# Substitutions in a minibinder against a putative phosphoglycerate mutase

The target was a putative phosphoglycerate mutase, or possibly one domain of it.

Target sequence: MTINLYLVRHGQTLFNQQHRMQGSSDSALTQLGIKQVETLRDYFEKNNIVFDKAYCSTQERASDTLEIITGPEMEYTRLKDLKEKNYGTFEGKKTPFWLFRRFTSGSVEDNHEVVERMERGINLILRDAKDGENILVVGHGDSMTRYIREKASGHKFRGFHNGEYALLESNGHEVKYVKSGWPAKNIHVD

Starting binder sequence: MTFAEFLRIFAEADAEPNATKKMELLTRLFFDFADEVDGLTDEEHAIYRALFRQYYDVVVAVQ

Structure prediction before any mutation:
């Protein structure tokens, strides 16, 4: 039994463009973010990667990204367990402020809890999956990177750019990181 | 913030004629409401999703 999981980080958002911490907070895709995701969609189409099922985080930047990839008519499931790490009081702050997290981090989500809920979300997806299916999973950089490192034999995995995907393979129980792709690497807006 | 308050503030921001200022008002609103989204009913979330799409359109227009 082989299940293919395509984990996608959402396209660039306003907070990404502004270099602001964005975990539980949500902001809209930029024009660049839209082009990144359209480029990824075109790559999947060109390579005959057709999704049988689609899942995303309950955050709207993930839904917007998913809908660009699959079109407006494909049904998808939103899962709270796929949300980004909650950065607590650092939400909305410029990213250099994160360096001071050791002084006040009580509201920041625990990394162990992030991995546990990501695993719970992925296990739910695998429970309903069938042999040979390609499954789209739109999520977030920090949460998916931690999951891959801890649960998918990807301890050297370095992270996601906006509009980048990671391919994982599963037998229904175990999950293994295979490769990444970033078709949007050189995309710009005028 | 309640969903009723969210809707009122959205309507006020939507009346802003300057597109850049509208984007800033909406960005702040969606930031401020973020922790309440998981508590919405299915009907409320459908409205929220549609309003987030309008915010998305404002951002694209400003860019």
């Amino acid at each position: 039994m082989t299940i293919n999981l395509y984990l996608v980080r959402h396209g660039q958002t306003l907070f990404n463009q502004q270099h602001r911490m964005q975990g539980s907070s949500d902001s809209a895709l930029t024009q660049l973010g839209i082009k990144q995701v359209e480029t990824l969609r075109d790559y999947f189409e060109k390579n005959n990667i057709v999704f049988d099922k689609a899942y995303c985080s309950t955050q709207e930047r993930a839904s917007d990204t998913l809908e660009i990839i699959t079109g407006p008519e494909m049904e998808y499931t939103r899962l709270k367990d796929l949300k980004e790490k909650n950065y607590g009081t650092f939400e909305g702050k410029k990213t250099p402020f994160w360096l001071f997290r050791r002084f006040t981090s009580g509201s920041v989500e625990d990394n162990h809890e992030v991995v546990e809920r990501m695993e719970r979300g992925i296990n739910l997806i695998l429970r309903d999956a069938k042999d040979g299916e390609n499954i789209l999973v739109v999520g977030h950089g920090d949460s998916m990177t931690r999951y891959i490192r801890e649960k998918a034999s990807g301890h050297k995995f370095r992270g996601f750019h906006n509009g980048e995907y990671a391919l994982l393979e599963s037998n229904g129980h175990e999950v293994k990181y295979v490769k990444s792709g970033w078709p949007a690497k050189n995309i710009h807006v005028d | 913030m309640t969903f009723a308050e969210f809707l009122r503030i959205f309507a006020e921001a939507d009346a802003e004629p300057n597109a850049t200022k509208k984007m800033e008002l909406l960005t702040r609103l969606f930031f401020d409401f973020a922790d309440e989204v998981d508590g919405l009913t299915d009907e409320e979330h459908a409205i929220y999703r549609a309003l987030f799409r309008q915010y998305y359109d404002v951002v694209v227009a400003v860019q």

All structures and effects on binding described here were computed, and none was tested by experiment.

## Step 1: R49M

R49M versus the running best, which was still the starting design: a large advantage to the running best in predicted binding. Arg49, on the binder's third helix, had formed salt bridges with the target's Glu60, Asp64 and Glu67. With methionine, the binder could not be placed reliably. Methionine is long but neutral, which suggested that this acidic patch needed a positive partner.

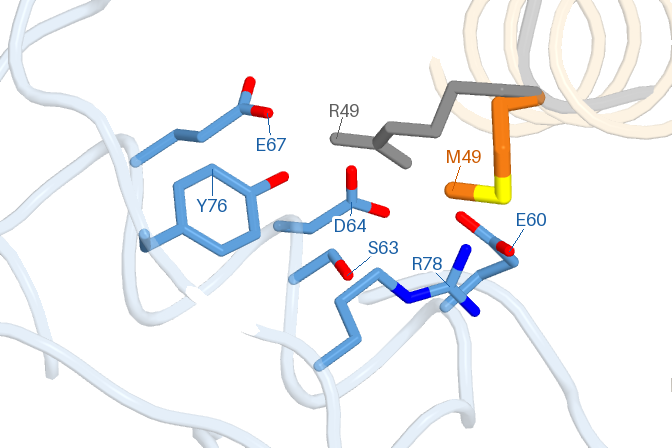
R49M overlaid on the earlier design's pose near Glu60, Asp64 and Glu67, with the old side chain gray, the new one orange and target residues blue. Dashes in these pictures mark polar contacts in a single prediction; a bond that most other predictions lack is treated as absent in the text.

## Step 2: T27W

With T27W present, the binder's predicted hold on the target loosened sharply. Thr27, on the binder's second helix, had only grazed the target's Leu14 and Phe15. Tryptophan packed against both and reached Arg20. The added contact did not explain the loss, though so large a ring may have fitted the space poorly.

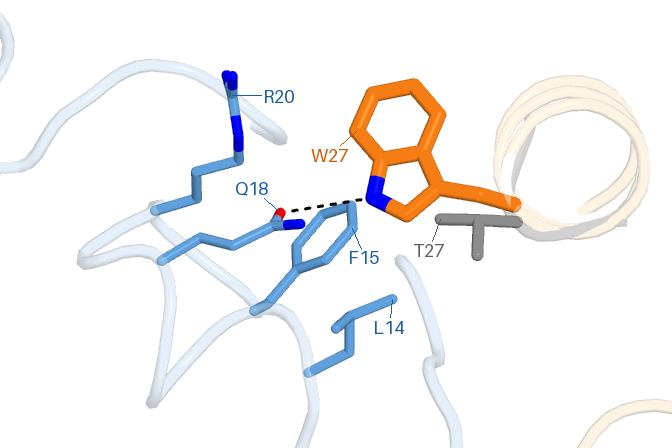
T27W beside the target's Leu14, Phe15 and Arg20.

## Step 3: F52M

Against the target, F52M made for a much worse binder in the prediction. Phe52, on the binder's third helix, had rested on the target's Asp26, Ser27 and Ala28 loop and on Glu60. The methionine variant had no dependable binding pose. A flexible chain was probably a poor substitute for a broad, rigid ring on this surface.

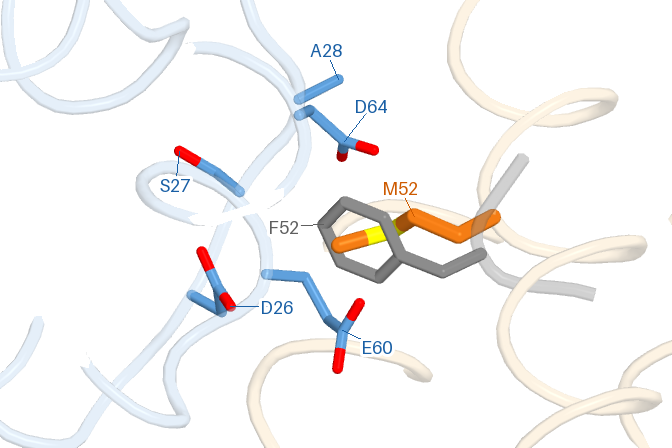
F52M with the target's Asp26, Ser27, Ala28 and Glu60.

## Step 4: H45S

In silico, the H45S variant's affinity declined steeply relative to the running best. The binder's His45, also on the third helix, had hydrogen-bonded to the target's Glu60 and Arg78 and packed against the arginine. Serine left the binder's placement uncertain. Although it can form hydrogen bonds, it was probably too short to reach these partners, and it offered no ring for packing.

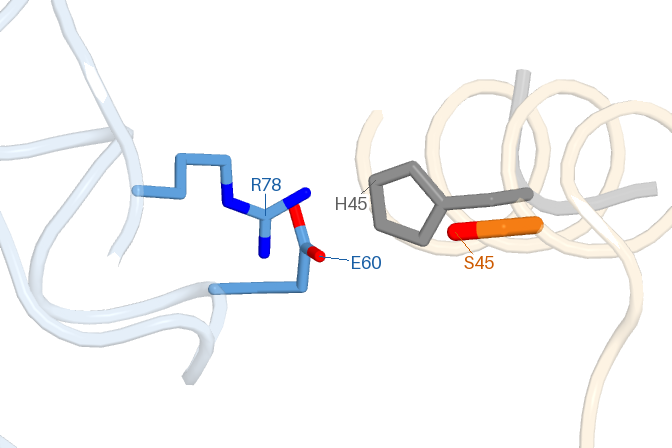
H45S near the target's Glu60 and Arg78.

## Step 5: R49P

R49P versus the running best: predicted binding strongly favored the running best. The substitution removed the arginine that paired with the target's Glu60, Asp64 and Glu67, and no credible complex emerged. Loss of charge was again a likely cause. Proline also lacks a backbone amide hydrogen and may have distorted the helix.

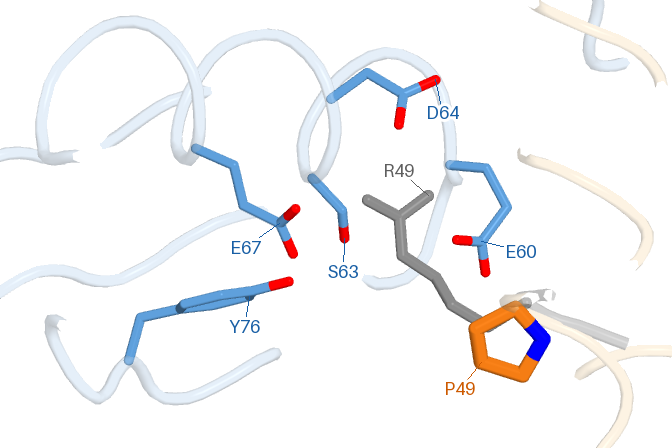
R49P overlaid on the earlier design's pose, near the target's Glu60, Asp64 and Glu67.

## Step 6: H45Y

Once H45Y was present, the binder's modeled hold on the target tightened. Tyrosine kept histidine's hydrogen bonds to the target's Glu60 and Arg78 and its packing on Arg78, and it also packed against Glu60. Taken with the serine result, this suggested that the site favored a ring with a polar group and enough reach. The H45Y variant became the running best.

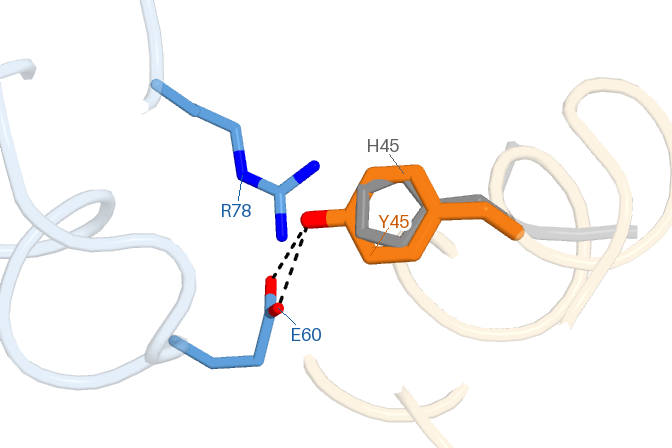
H45Y with the target's Glu60 and Arg78.

## Step 7: D38H

D38H made for a far weaker predicted binder against the target. Asp38, on the binder's second helix, had packed on the target's Lys80 and formed a salt bridge with Lys83. Histidine lost the bridge and only brushed Lys80. Elsewhere, the backbone hydrogen bond between binder Val60 and target Gln31 disappeared. The lysines appeared to need a negative charge opposite them, which histidine could not supply.

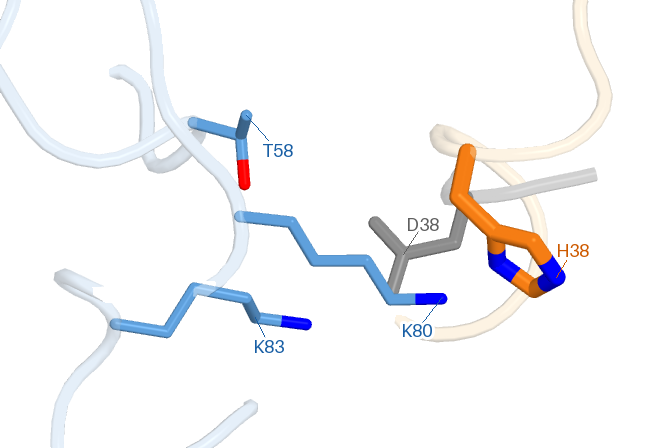
D38H near the target's Thr58, Lys80 and Lys83.

## Step 8: Q63V

The Q63V variant's computed affinity fell below that of the running best. Gln63, the binder's last residue, had hydrogen-bonded to the target's Gln17 and packed on Gln31, whereas valine packed only on Thr30. The target's Leu14 also lost contact with binder Tyr55 and Val59, while gaining it with Thr27. Valine's side chain cannot hydrogen-bond, so losing the link to Gln17 plausibly contributed.

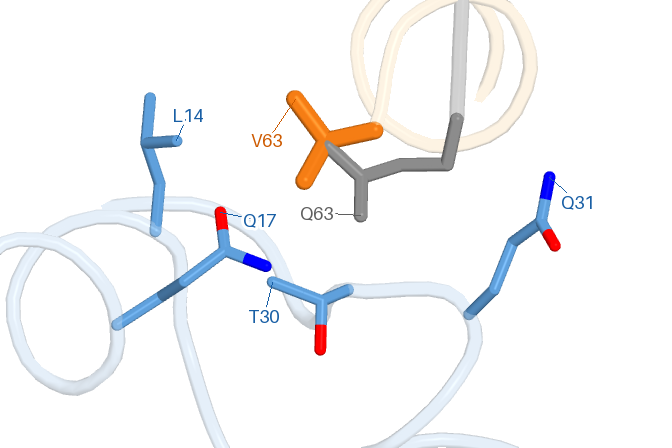
Q63V among the target's Gln17, Thr30 and Gln31.

## Step 9: F30Q

F30Q versus the running best: advantage to the running best in modeled binding. At this position on the binder's second helix, both phenylalanine and glutamine made only glancing contact with the target's Asp26. Binder Asp38 gained a hydrogen bond to target Thr58 and binder Gln63 settled against Thr30, while binder Tyr55 left Leu14. These shifts offered no clear explanation, and Phe30 may have mattered more to the binder's own packing.

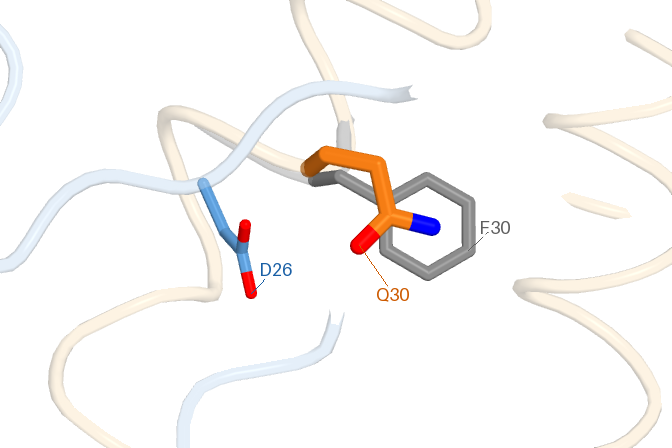
F30Q near the target's Asp26.

## Step 10: V60I

With V60I in place, the binder's predicted grip stayed about the same. Near the end of the third helix, isoleucine kept valine's backbone hydrogen bond to the target's Gln31 and added packing on Gln31 and Ile34. Binder Gln63 also met target Thr30. The site seemed to have room for the extra carbon without rewarding it, and Val60 was retained.

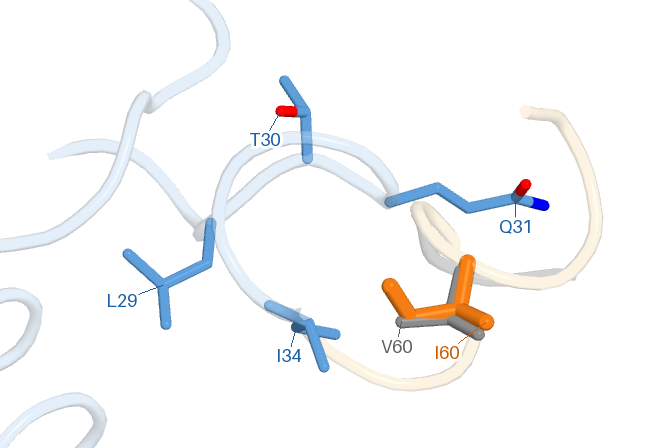
V60I beside the target's Thr30, Gln31 and Ile34.

## Step 11: F30Y

Against the target, F30Y was predicted to make a much poorer binder. The binder's Phe30 had scarcely met the target's Asp26, yet adding a hydroxyl left no trustworthy pose. Interface contacts did not account for this. Since glutamine had also fared worse, one possibility was that the position lay in a nonpolar environment that tolerated polar groups badly.

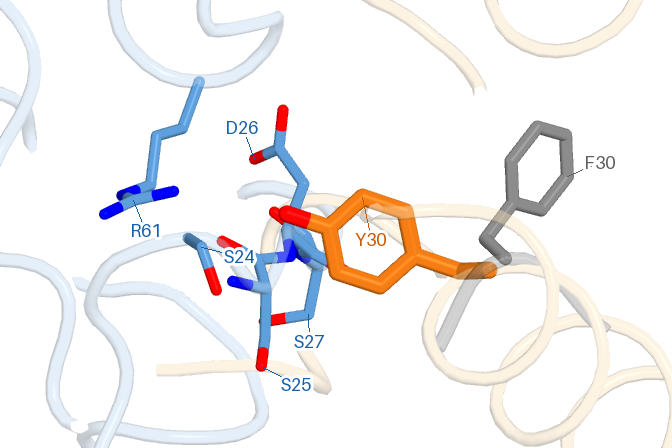
F30Y overlaid on the earlier design's pose, near the target's Ser25, Asp26 and Arg61.

## Step 12: Y56A

In silico, the Y56A variant's affinity improved over the running best. Tyr56, on the binder's third helix, had packed against the target's Leu29, Ile34 and Asp64, while alanine only skimmed Ala28 and Asp64.

Other contacts shifted as well. The binder's Met23, Tyr55 and Val59 left the target's Leu14, and Thr27 packed there instead. Binder Asp38 gained a hydrogen bond to Thr58, and binder Gln63 packed on Thr30. Similar shifts had accompanied less favorable variants, so they did not explain the gain alone. Removing the ring may have relieved crowding, and alanine also suits a helix. The design with H45Y+Y56A became the running best.

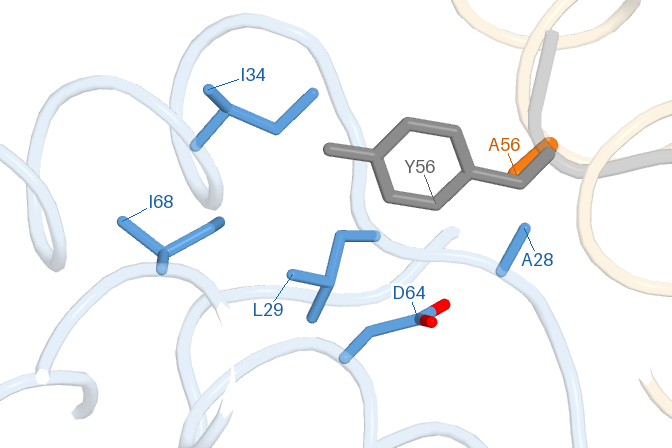
Y56A with the target's Ala28, Leu29, Ile34 and Asp64.

## Step 13: R53K

R53K versus the running best: roughly a tie in predicted binding. In the running best, Arg53 on the binder's third helix had only fleeting contact with the target's Asp64. Lysine formed a salt bridge with Glu67. Both side chains are positive, and either appeared adequate beside the acidic patch. Arg53 stayed.

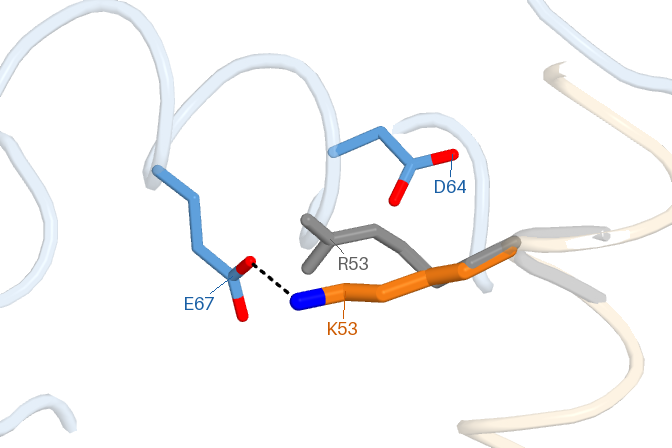
R53K near the target's Asp64 and Glu67.

## Step 14: F52G

With F52G present, the binder's computed hold became much looser. The phenylalanine had covered the target's Asp26, Ser27, Ala28 and Glu60, but glycine made no lasting contact. Binder Met23 and Val59 returned to target Leu14, and binder Gln63 left Thr30. As with methionine, the missing ring was the likely cost, and glycine may also have destabilized the helix.

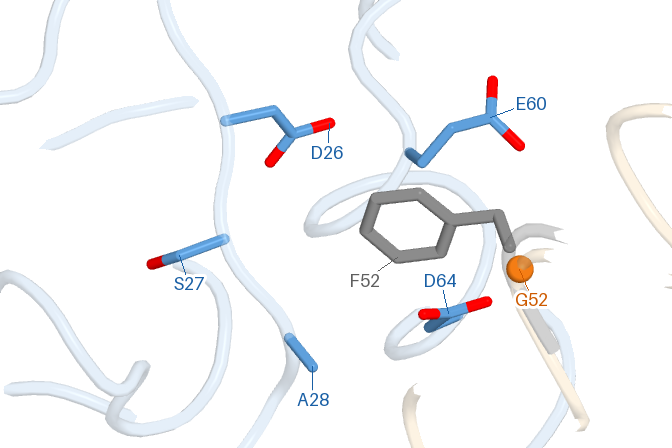
F52G opposite the target's Asp26, Ser27, Ala28 and Glu60.

## Step 15: R49S

R49S made for a far worse binder in the modeled complex. Serine hydrogen-bonded to the target's Glu60 but could not replace arginine's salt bridges with Glu60, Asp64 and Glu67. The binder also lost its Asp38 hydrogen bond to Thr58 and its Gln63 packing on Thr30. Methionine, proline and serine all lacked positive charge, the simplest explanation for their shared outcome.

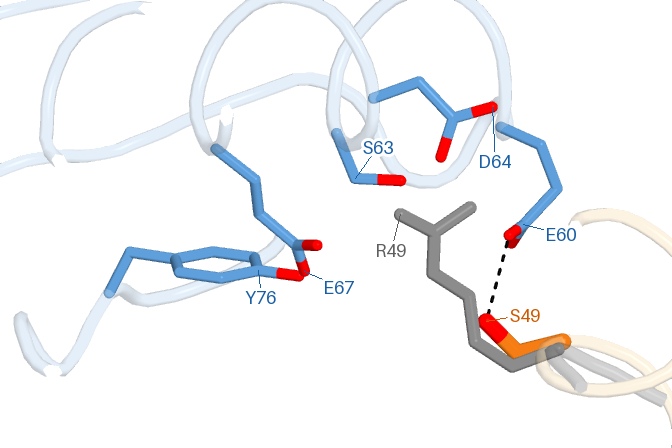
R49S facing the target's Glu60, Asp64 and Glu67.

## Step 16: F52W

The F52W variant's predicted affinity rose above that of the running best. Tryptophan preserved phenylalanine's packing on the target's Asp26, Ser27, Ala28 and Glu60 and added a hydrogen bond to Asp64. Its indole probably supplied the flat surface that methionine and glycine lacked, along with an NH donor suited to the carboxylate. The design with H45Y+Y56A+F52W became the running best.

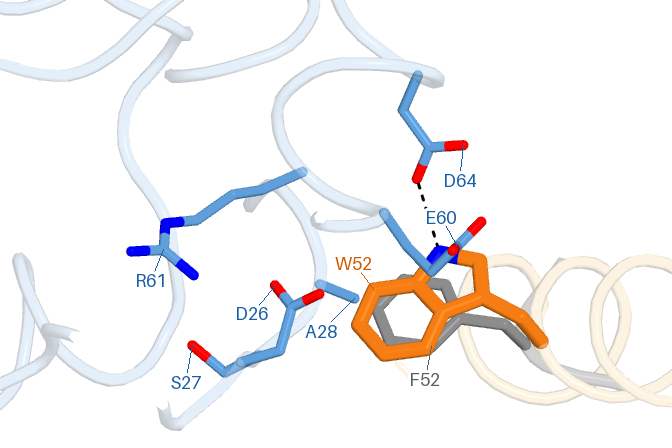
F52W with the target's Asp26, Ser27, Ala28, Glu60 and Asp64.

## Step 17: F31A

F31A versus the running best: about even in computed binding. Phe31, on the binder's second helix, had packed on the target's Phe15, Ser25, Glu91 and Gly92. Alanine kept only the Phe15 contact, while binder Tyr55 gained a hydrogen bond to the backbone of target Ala28. Either the ring contributed little or the new bond offset its loss. Phe31 was kept.

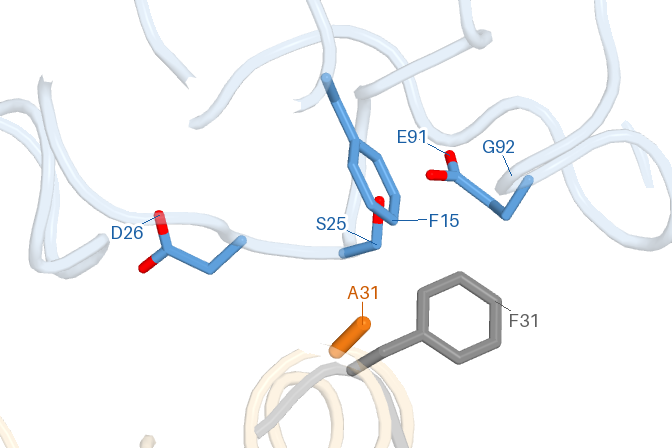
F31A near the target's Phe15, Ser25, Glu91 and Gly92.

## The final design

The best design overall carried H45Y+F52W+Y56A. Its predicted binding was far better than the starting design's, and its interface was modeled with confidence.

Final binder sequence: MTFAEFLRIFAEADAEPNATKKMELLTRLFFDFADEVDGLTDEEYAIYRALWRQYADVVVAVQ

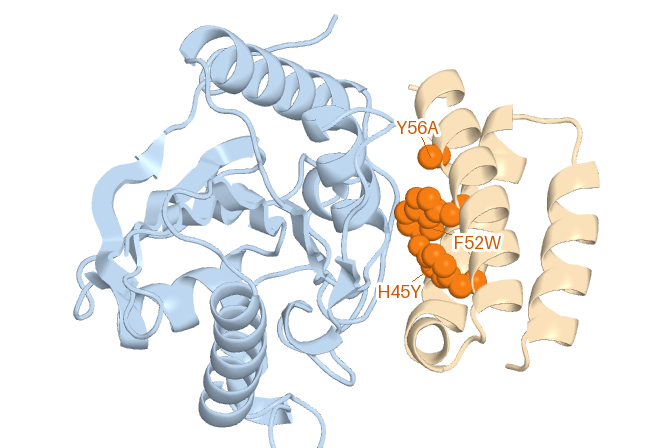
The final complex, with the target pale blue, the binder pale orange and the side chains that differ from the start shown as orange spheres.

## What the target wanted from a binder

The predictions favored an interface built around the binder's third helix. Position 49 needed arginine, among the residues tried, to meet the target's Glu60, Asp64 and Glu67. Position 45 did best with tyrosine, which packed against and hydrogen-bonded to Glu60 and Arg78. Position 52 called for a broad aromatic over the target's Asp26 to Ala28 loop, with tryptophan also bonding to Asp64. At position 56, small alanine was preferred to tyrosine.

Outside that helix, the predictions favored aspartate at binder position 38 opposite the target's Lys83, glutamine at 63 for its bond to Gln17, and phenylalanine at 30 despite its minimal target contact. Alanine at 31, lysine at 53 and isoleucine at 60 were each tolerated without clear gain.

The changes to avoid, on these predictions, were removing the charge at binder position 38 or 49, removing the ring at 45 or 52, adding polarity at 30, and placing tryptophan at 27 or valine at 63. More contact was not a dependable guide, since tryptophan at 27 touched more of the target and fared much worse, while alanine at 56 touched less and fared better.